Interviewer: The target is the Yippee domain-containing protein from Vitrella brassicaformis.

Target sequence: MGRLFIQYYDKTTAHRCTTCGTHITAKQLVNWIGVMGQRQPAKNYGDCINVDFSSDFEQTLSSGTYTLRSVYCRVCRNYLGWKYVASGTGDPGNKEKEGTYMLLDDNLEPIEV

Starting minibinder: GPMTPREQIDDAAEALIELVRELGDDLGDRPSIIYIDDAGRMQEIDIRVASSAQAETAIREAARRQ

The predicted pose of the binder on its target:
Amino acid sequence: MGRLFIQYYDKTTAHRCTTCGTHITAKQLVNWIGVMGQRQPAKNYGDCINVDFSSDFEQTLSSGTYTLRSVYCRVCRNYLGWKYVASGTGDPGNKEKEGTYMLLDDNLEPIEV
Amino acid sequence: GPMTPREQIDDAAEALIELVRELGDDLGDRPSIIYIDDAGRMQEIDIRVASSAQAETAIREAARRQ
């Protein structure tokens, strides 16, 4: 029935949707860092909250084939990144990505205070 | 116009190397380069590194091999 409870992280560590300020993830949840072209930073996170998903889709990356889903802010529906739902073929180490999120820094806003 | 996949990879690699120099081991052991290929699909190059000392070489090699 009620799935609309908005969750919160500590305000000093939260990463928030840049459009609406909804808490999405936190800096202590970062697993590793990446960069998208045009110098757009991205980070892999172990968890996030207050998001909705697209349907699953299969995509082949250089490291292997994955089932992914796009990640959106539940409140304003801004695109945030993607989730690794399952790893298929490829390097056995790809299992470490399952359940994690790659989110774009440009779509998140660190809390300065 | 939009950057080609090669340009995206090279630009991201240089930016990631700058981050390695700033963060050292805080970067994590699996830095990545993300780009949009010619089909419009998101791609990810995983770079497995044992230490920040080896990361810059590993990033350059991974970017070059694509």
């Amino acid at each position: 029935m009620g799935r609309l409870f908005i969750q919160y992280y500590d305000k000093t560590t939260a990463h928030r949707c840049t459009t609406c300020g909804t808490h999405i993830t936190a800096k202590q949840l970062v697993n590793w860092i990446g960069v998208m072209g045009q110098r757009q930073p991205a980070k892999n996170y172990g968890d996030c909250i207050n998001v909705d998903f697209s349907s699953d889709f299969e995509q082949t990356l250089s490291s292997g084939t994955y089932t992914l889903r796009s990640v959106y802010c539940r409140v304003c529906r801004n695109y945030l990144g993607w989730k690794y739902v399952a790893s298929g073929t490829g390097d056995p180490g790809n299992k470490e990505k399952e359940g994690t999120y790659m989110l774009l820094d440009d779509n998140l806003e660190p809390i300065e205070v | 116009g939009p950057m080609t996949p090669r340009e995206q990879i090279d630009d991201a690699a240089e930016a990631l190397i700058e981050l390695v120099r700033e963060l050292g081991d805080d970067l994590g052991d699996r830095p990545s380069i993300i780009y949009i290929d010619d089909a419009g699909r998101m791609q990810e190059i995983d770079i497995r590194v044992a230490s920040s000392a080896q990361a810059e070489t590993a990033i350059r090699e991974a970017a070059r091999r694509q």

Designer: All structures and binding outcomes here are computed predictions, not measurements.

Interviewer: The first trial is P31L, in the binder's first strand, where proline only grazes target I33. What happens?

Designer: It is predicted to bind far better and becomes the parent, the design that later mutations build on. L31 packs against target I33, and binder S32 gains a hydrogen bond to target W32. Leucine probably supplies more hydrophobic contact and suits a strand better than proline.

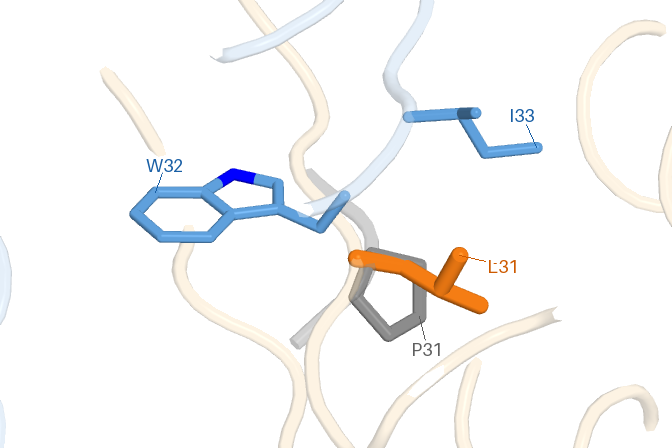
P31L near target W32 and I33, with the old side chain gray, the new one orange and target residues blue. In every panel, a dashed line is a polar contact in that particular model; the text follows the consensus of the predictions, so the two can differ.

Interviewer: What about A12V, in the binder's helix? The alanine rests against target V35.

Designer: The modelled interaction gets much weaker, so A12 stays. Valine reaches target G37 as well as V35, but binder D11 loses its hydrogen bond to the backbone of target R39. The extra bulk may fit poorly in this pose.

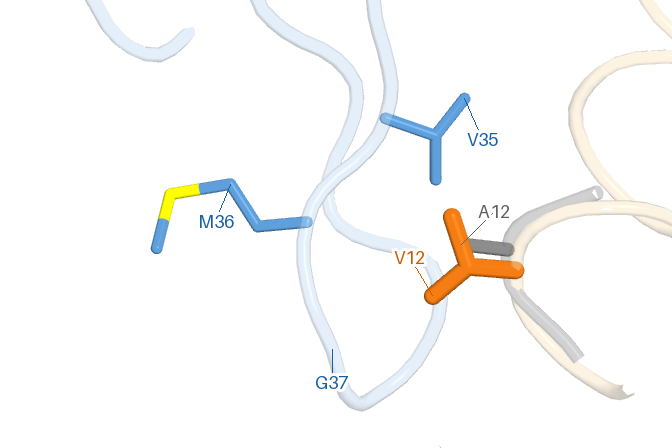
A12V beside target V35, M36 and G37.

Interviewer: Binder L19, further along the helix, brushes target I33, V35 and P41. How does L19E do?

Designer: It is predicted to be neutral, and the parent stands. Glutamate retains only a light touch on target I33, suggesting that leucine's contacts contribute little here.

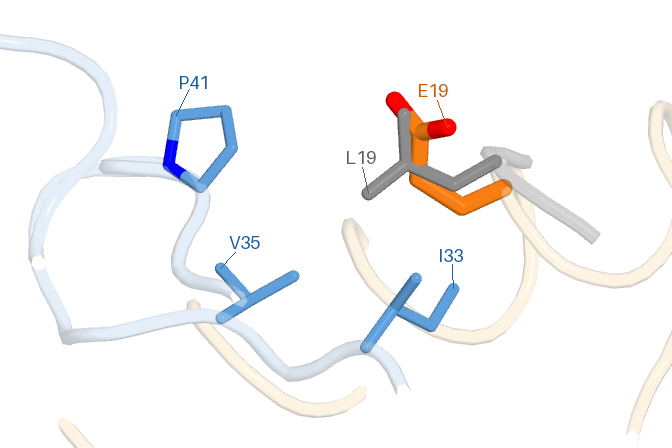
L19E with target I33, V35 and P41.

Interviewer: And L19N, replacing the same leucine?

Designer: That ranks lower and is dropped. Asparagine still skims target I33 and V35, so the contacts don't explain why it fares worse than glutamate. Its poorer fit to helices might matter.

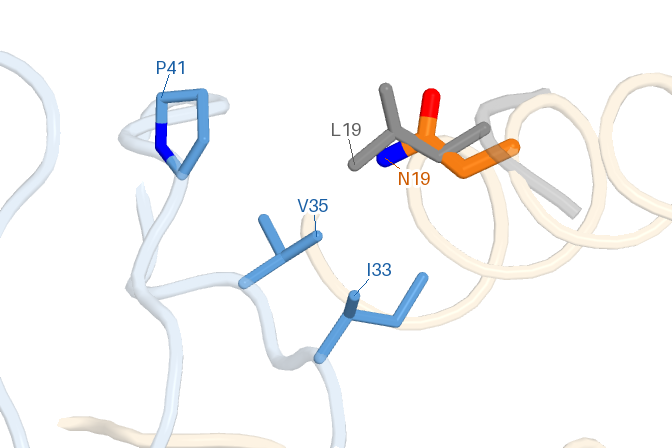
L19N with target I33, V35 and P41.

Interviewer: Next come L23M, R30S, I36V and I45L together. Binder L23 packs on target I33, I36 on target M36, and I45 grazes target S62. Binder R30 lies against target W32, hydrogen-bonds to the G93 backbone and forms a salt bridge with E96.

Designer: The combination comes out far behind in the prediction and is discarded. M23 keeps its packing, but V36 and L45 have no steady contact, and S30 holds only target W32. Losing arginine's polar contacts is a plausible cause, though no mutation is isolated.

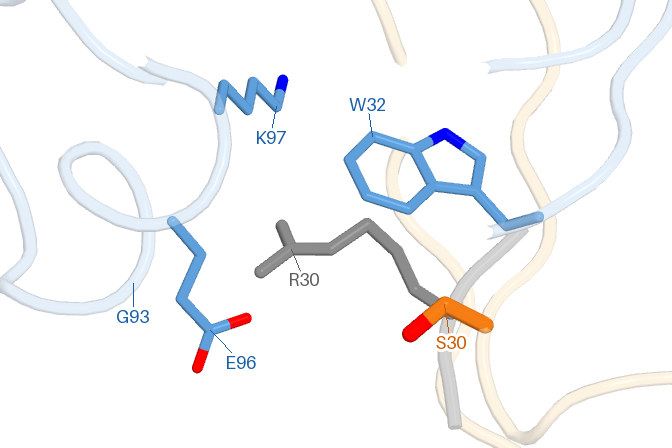
R30S with target W32, G93, E96 and K97.

Interviewer: What of Q8E, I36E, E44R and Q66H? Binder Q8 packs on target G37, I36 on target M36, and Q66 brushes target S62. Binder E44, in the second strand, hydrogen-bonds to target S62 and Y84 and pairs with K97.

Designer: This ranks far lower, leaving the parent in place. The model cannot place the binder confidently, so new contacts are unknown. E44R could repel target K97, and I36E puts charge at a hydrophobic contact, but neither can be singled out.

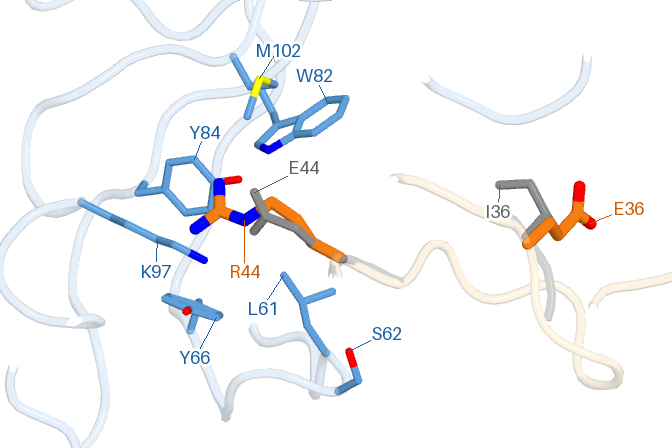
E44R and I36E laid onto the earlier design's pose, with target residues including Y84, K97 and M102.

Interviewer: Then I33F with E44Y. Binder I33 just touches target V35, and E44 has those same polar partners.

Designer: The pair is predicted to be strongly deleterious and is set aside. Again there is no reliable pose. Both this trial and the previous one remove the negative charge facing target K97, which suggests that it matters without proving it.

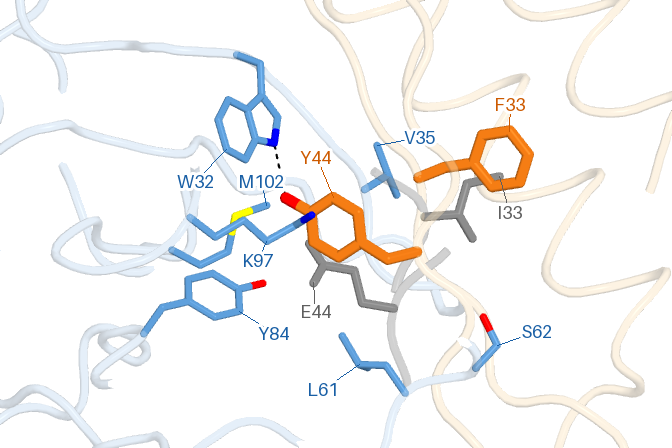
E44Y and I33F with target residues including V35, Y84 and K97.

Interviewer: Binder E18, on the helix, forms a salt bridge with target R39. What does E18Q do?

Designer: It is predicted to bind worse, so glutamate stays. Q18 makes no lasting target contact. Since the two side chains are similar in size, the missing charge is the likely reason.

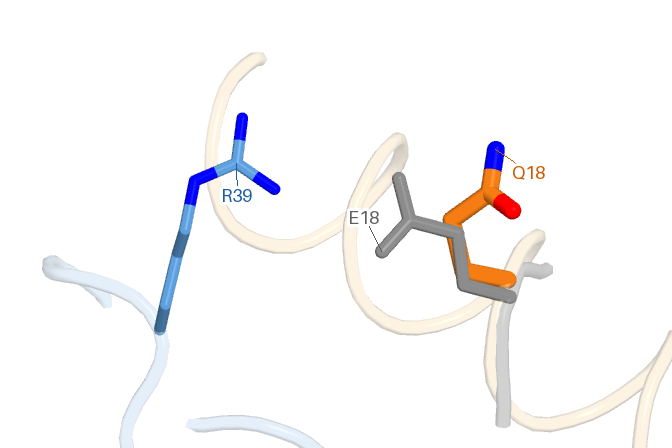
E18Q with target R39.

Interviewer: How about L16I with R48Y? Binder L16 lies across target I33, G34 and V35, while R48, in the second strand, grazes target E96.

Designer: The modelled interaction becomes far weaker, and neither is kept. I16 loses target I33, and Y48 only brushes target G93. Isoleucine's branching near the backbone may spoil the helix's fit, but the tyrosine could also be responsible.

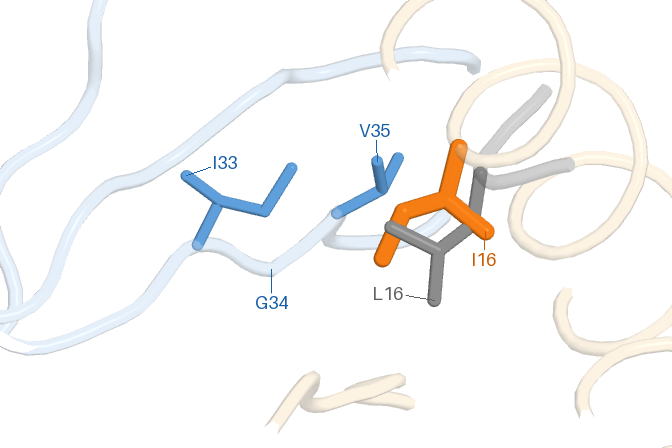
L16I over target I33, G34 and V35.

Interviewer: Next are M3W and D29N, both in binder loops. M3 packs on target Q38, and D29 has no steady partner.

Designer: They come out ahead in the prediction and form the new parent. W3 still packs on target Q38, and N29 remains without a partner. A broader ring or one less negative charge might help, but the contacts don't settle it.

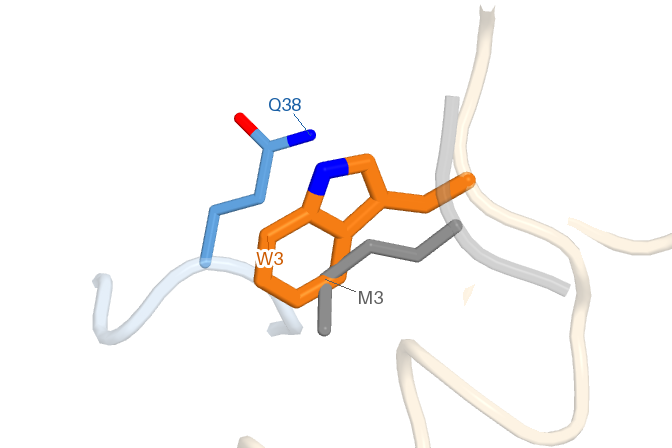
M3W beside target Q38.

Interviewer: And L27T? That binder loop leucine makes only glancing contact with target I33.

Designer: It is predicted to be beneficial and is carried forward. T27 has no steady target contact, but binder L19 now packs on target I33. The smaller residue may help indirectly by letting the helix settle.

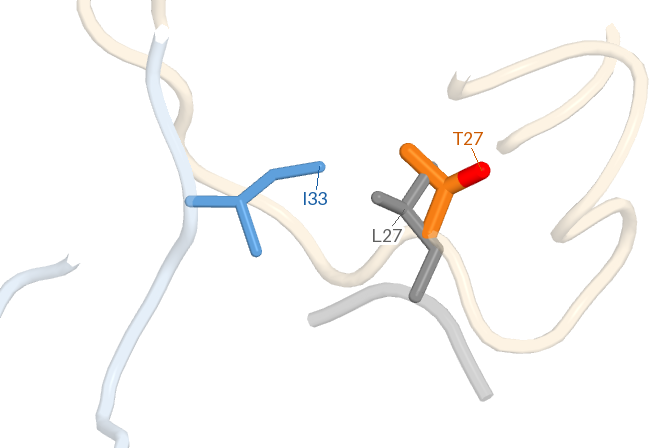
L27T near target I33.

Interviewer: Now W3M with I34F. Binder W3 sits against target Q38. Binder I34, in the first strand, makes backbone hydrogen bonds with target V35 and G37 and packs on M36, W82 and M102.

Designer: This ranks lower, so the parent is unchanged. Both new residues keep the old partners, although binder I36 loses target M36 and binder D11 loses its bond to the target Q38 backbone. The cost could come from undoing M3W, from fitting in phenylalanine, or both.

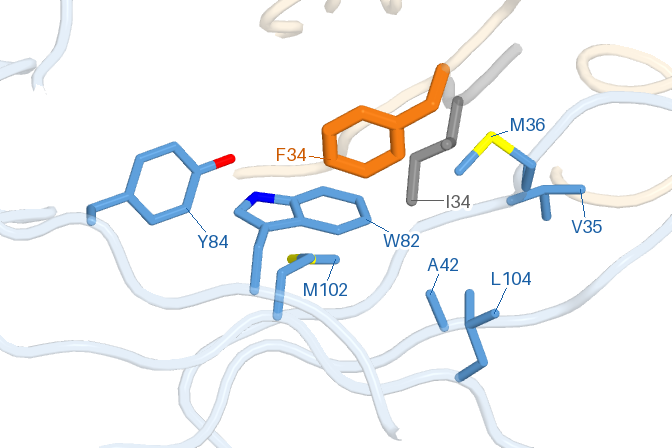
I34F among target residues including M36, W82 and M102.

Interviewer: What does A12G do to the binder alanine that rests on target V35?

Designer: It is predicted to bind far worse and is not kept. Glycine hardly reaches target V35, and binder D11 loses its bonds to the backbone of target Q38 and R39. Glycine can also loosen a helix. Together with A12V, this suggests that alanine is the size this pose accommodates.

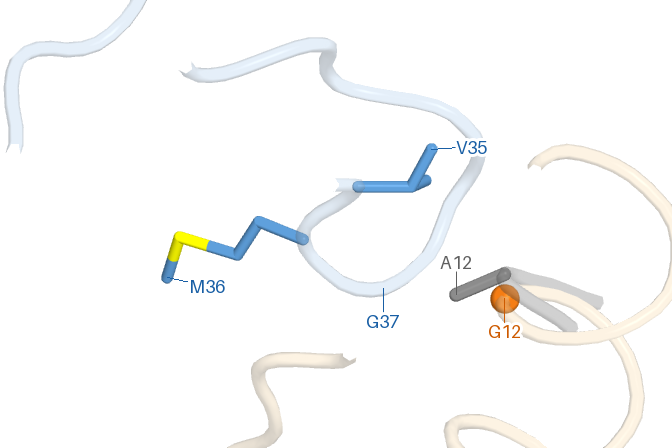
A12G beside target V35, M36 and G37.

Interviewer: And I34W alone, where the binder's isoleucine packs on target M36, W82 and M102?

Designer: It falls far behind in the prediction, so I34 stays. Tryptophan adds packing on target G34, V35 and A42, yet binder E44 and D46 lose backbone hydrogen bonds with target S62. In this setting, the large ring may gain its contacts by displacing the second strand.

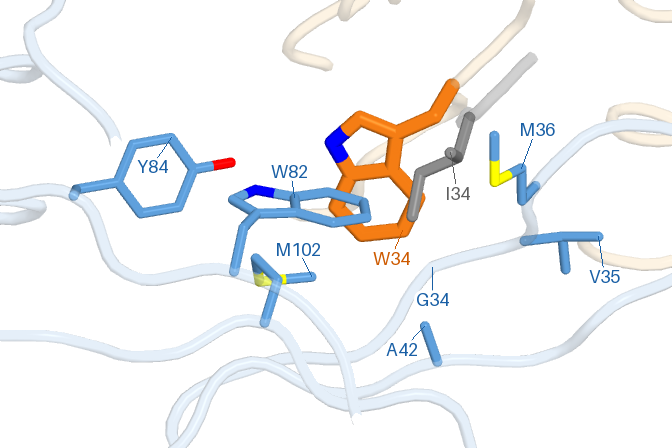
I34W among target residues including M36, A42, W82 and M102.

Interviewer: Binder S32 hydrogen-bonds to target W32 and pairs through its backbone with target I33 and V35. How does S32I fare?

Designer: The modelled interaction weakens sharply, and serine is retained. Isoleucine keeps the backbone pairing and reaches target M102, but gives up the bond to target W32. Binder E44 also loses its backbone pairing with target S62. A small hydroxyl side chain seems to suit this spot better than hydrophobic bulk.

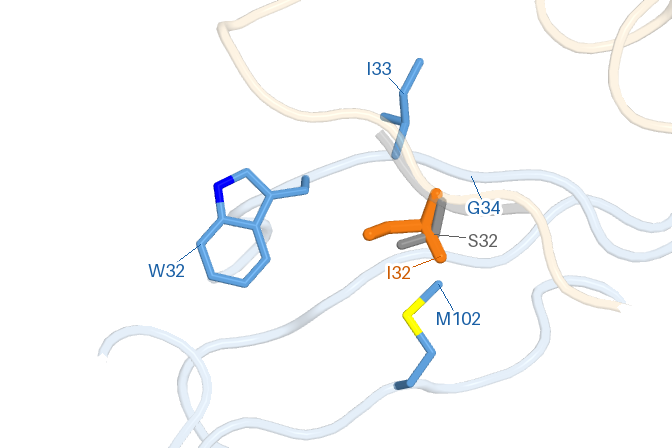
S32I with target W32, I33, G34 and M102.

Interviewer: What about R30K? The binder's arginine contacts target W32, the G93 backbone and E96, with the like-charged K97 nearby.

Designer: It ranks far lower and is dropped. Lysine keeps the packing on target W32 and the salt bridge with E96, but loses the G93 bond. Binder E44 and D46 also lose backbone bonds with target S62. Charge alone seems insufficient, perhaps because arginine's flat, branched tip can bond to several partners at once.

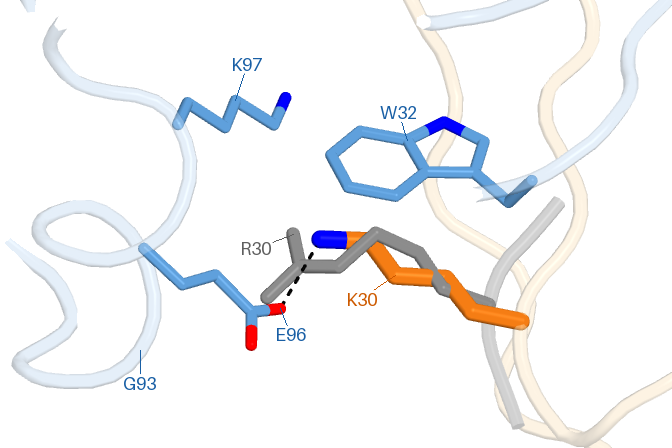
R30K with target W32, G93, E96 and K97.

Interviewer: Now Q8N, A12V, I34W and R48K together. Binder Q8 grazes target G37, and R48 grazes target G93. Binder A12 rests on target V35, and I34 on target M36, W82 and M102.

Designer: This is predicted to bind better and becomes the parent. The pose shifts: V12 packs on target G37, while W34 adds target G34 and A42 and a hydrogen bond to Y84. Binder P2 gains target M36, Q40 and Y79, and N8 and K48 have no steady contacts. A12V and I34W each ranked far lower alone, so the new pose may accommodate bulk that the old one could not. No single mutation can take the credit.

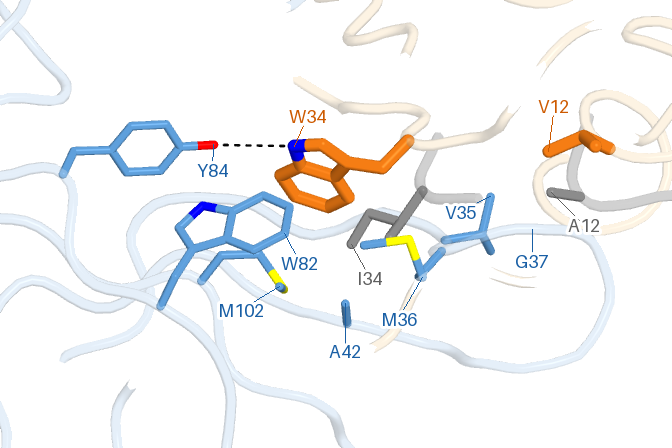
I34W and A12V with target residues including G37, A42, W82 and Y84.

Interviewer: Which design is best overall?

Designer: That last one, carrying M3W, Q8N, A12V, L27T, D29N, P31L, I34W and R48K. It ranks far higher than the start, and its predicted interface is confident.

Final sequence: GPWTPRENIDDVAEALIELVRELGDDTGNRLSIWYIDDAGRMQEIDIKVASSAQAETAIREAARRQ

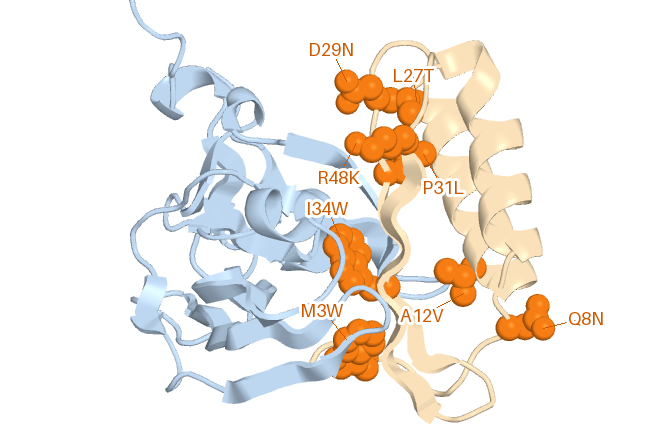
The final complex, with the target pale blue, the binder pale orange and side chains that differ from the start as orange spheres.

Interviewer: So what does this target want from a binder?

Designer: The predictions favor a strand that pairs, through the backbone of binder positions 32 and 34, with target I33, V35 and G37. It prefers leucine over proline at 31, serine at 32 and arginine at 30, facing target W32 and E96. Position 34 fills a hydrophobic patch formed by target M36, W82 and M102, and in the final pose binder P2 and W3 also cover M36 and W82.

On the helix, binder L16 lies over target G34 and V35, and glutamate at 18 is favored in the earlier pose, where it meets target R39. On the second strand, the acidic E44 and D46 pair with target K97, although neither is tested alone.

The predictions argue against glycine at binder position 12, asparagine at 19, isoleucine at 32 and lysine at 30, and more tentatively against removing the charge at 44. Extra bulk at 12 or 34 is disfavored on its own, and comes out ahead only in the combination that shifts the pose.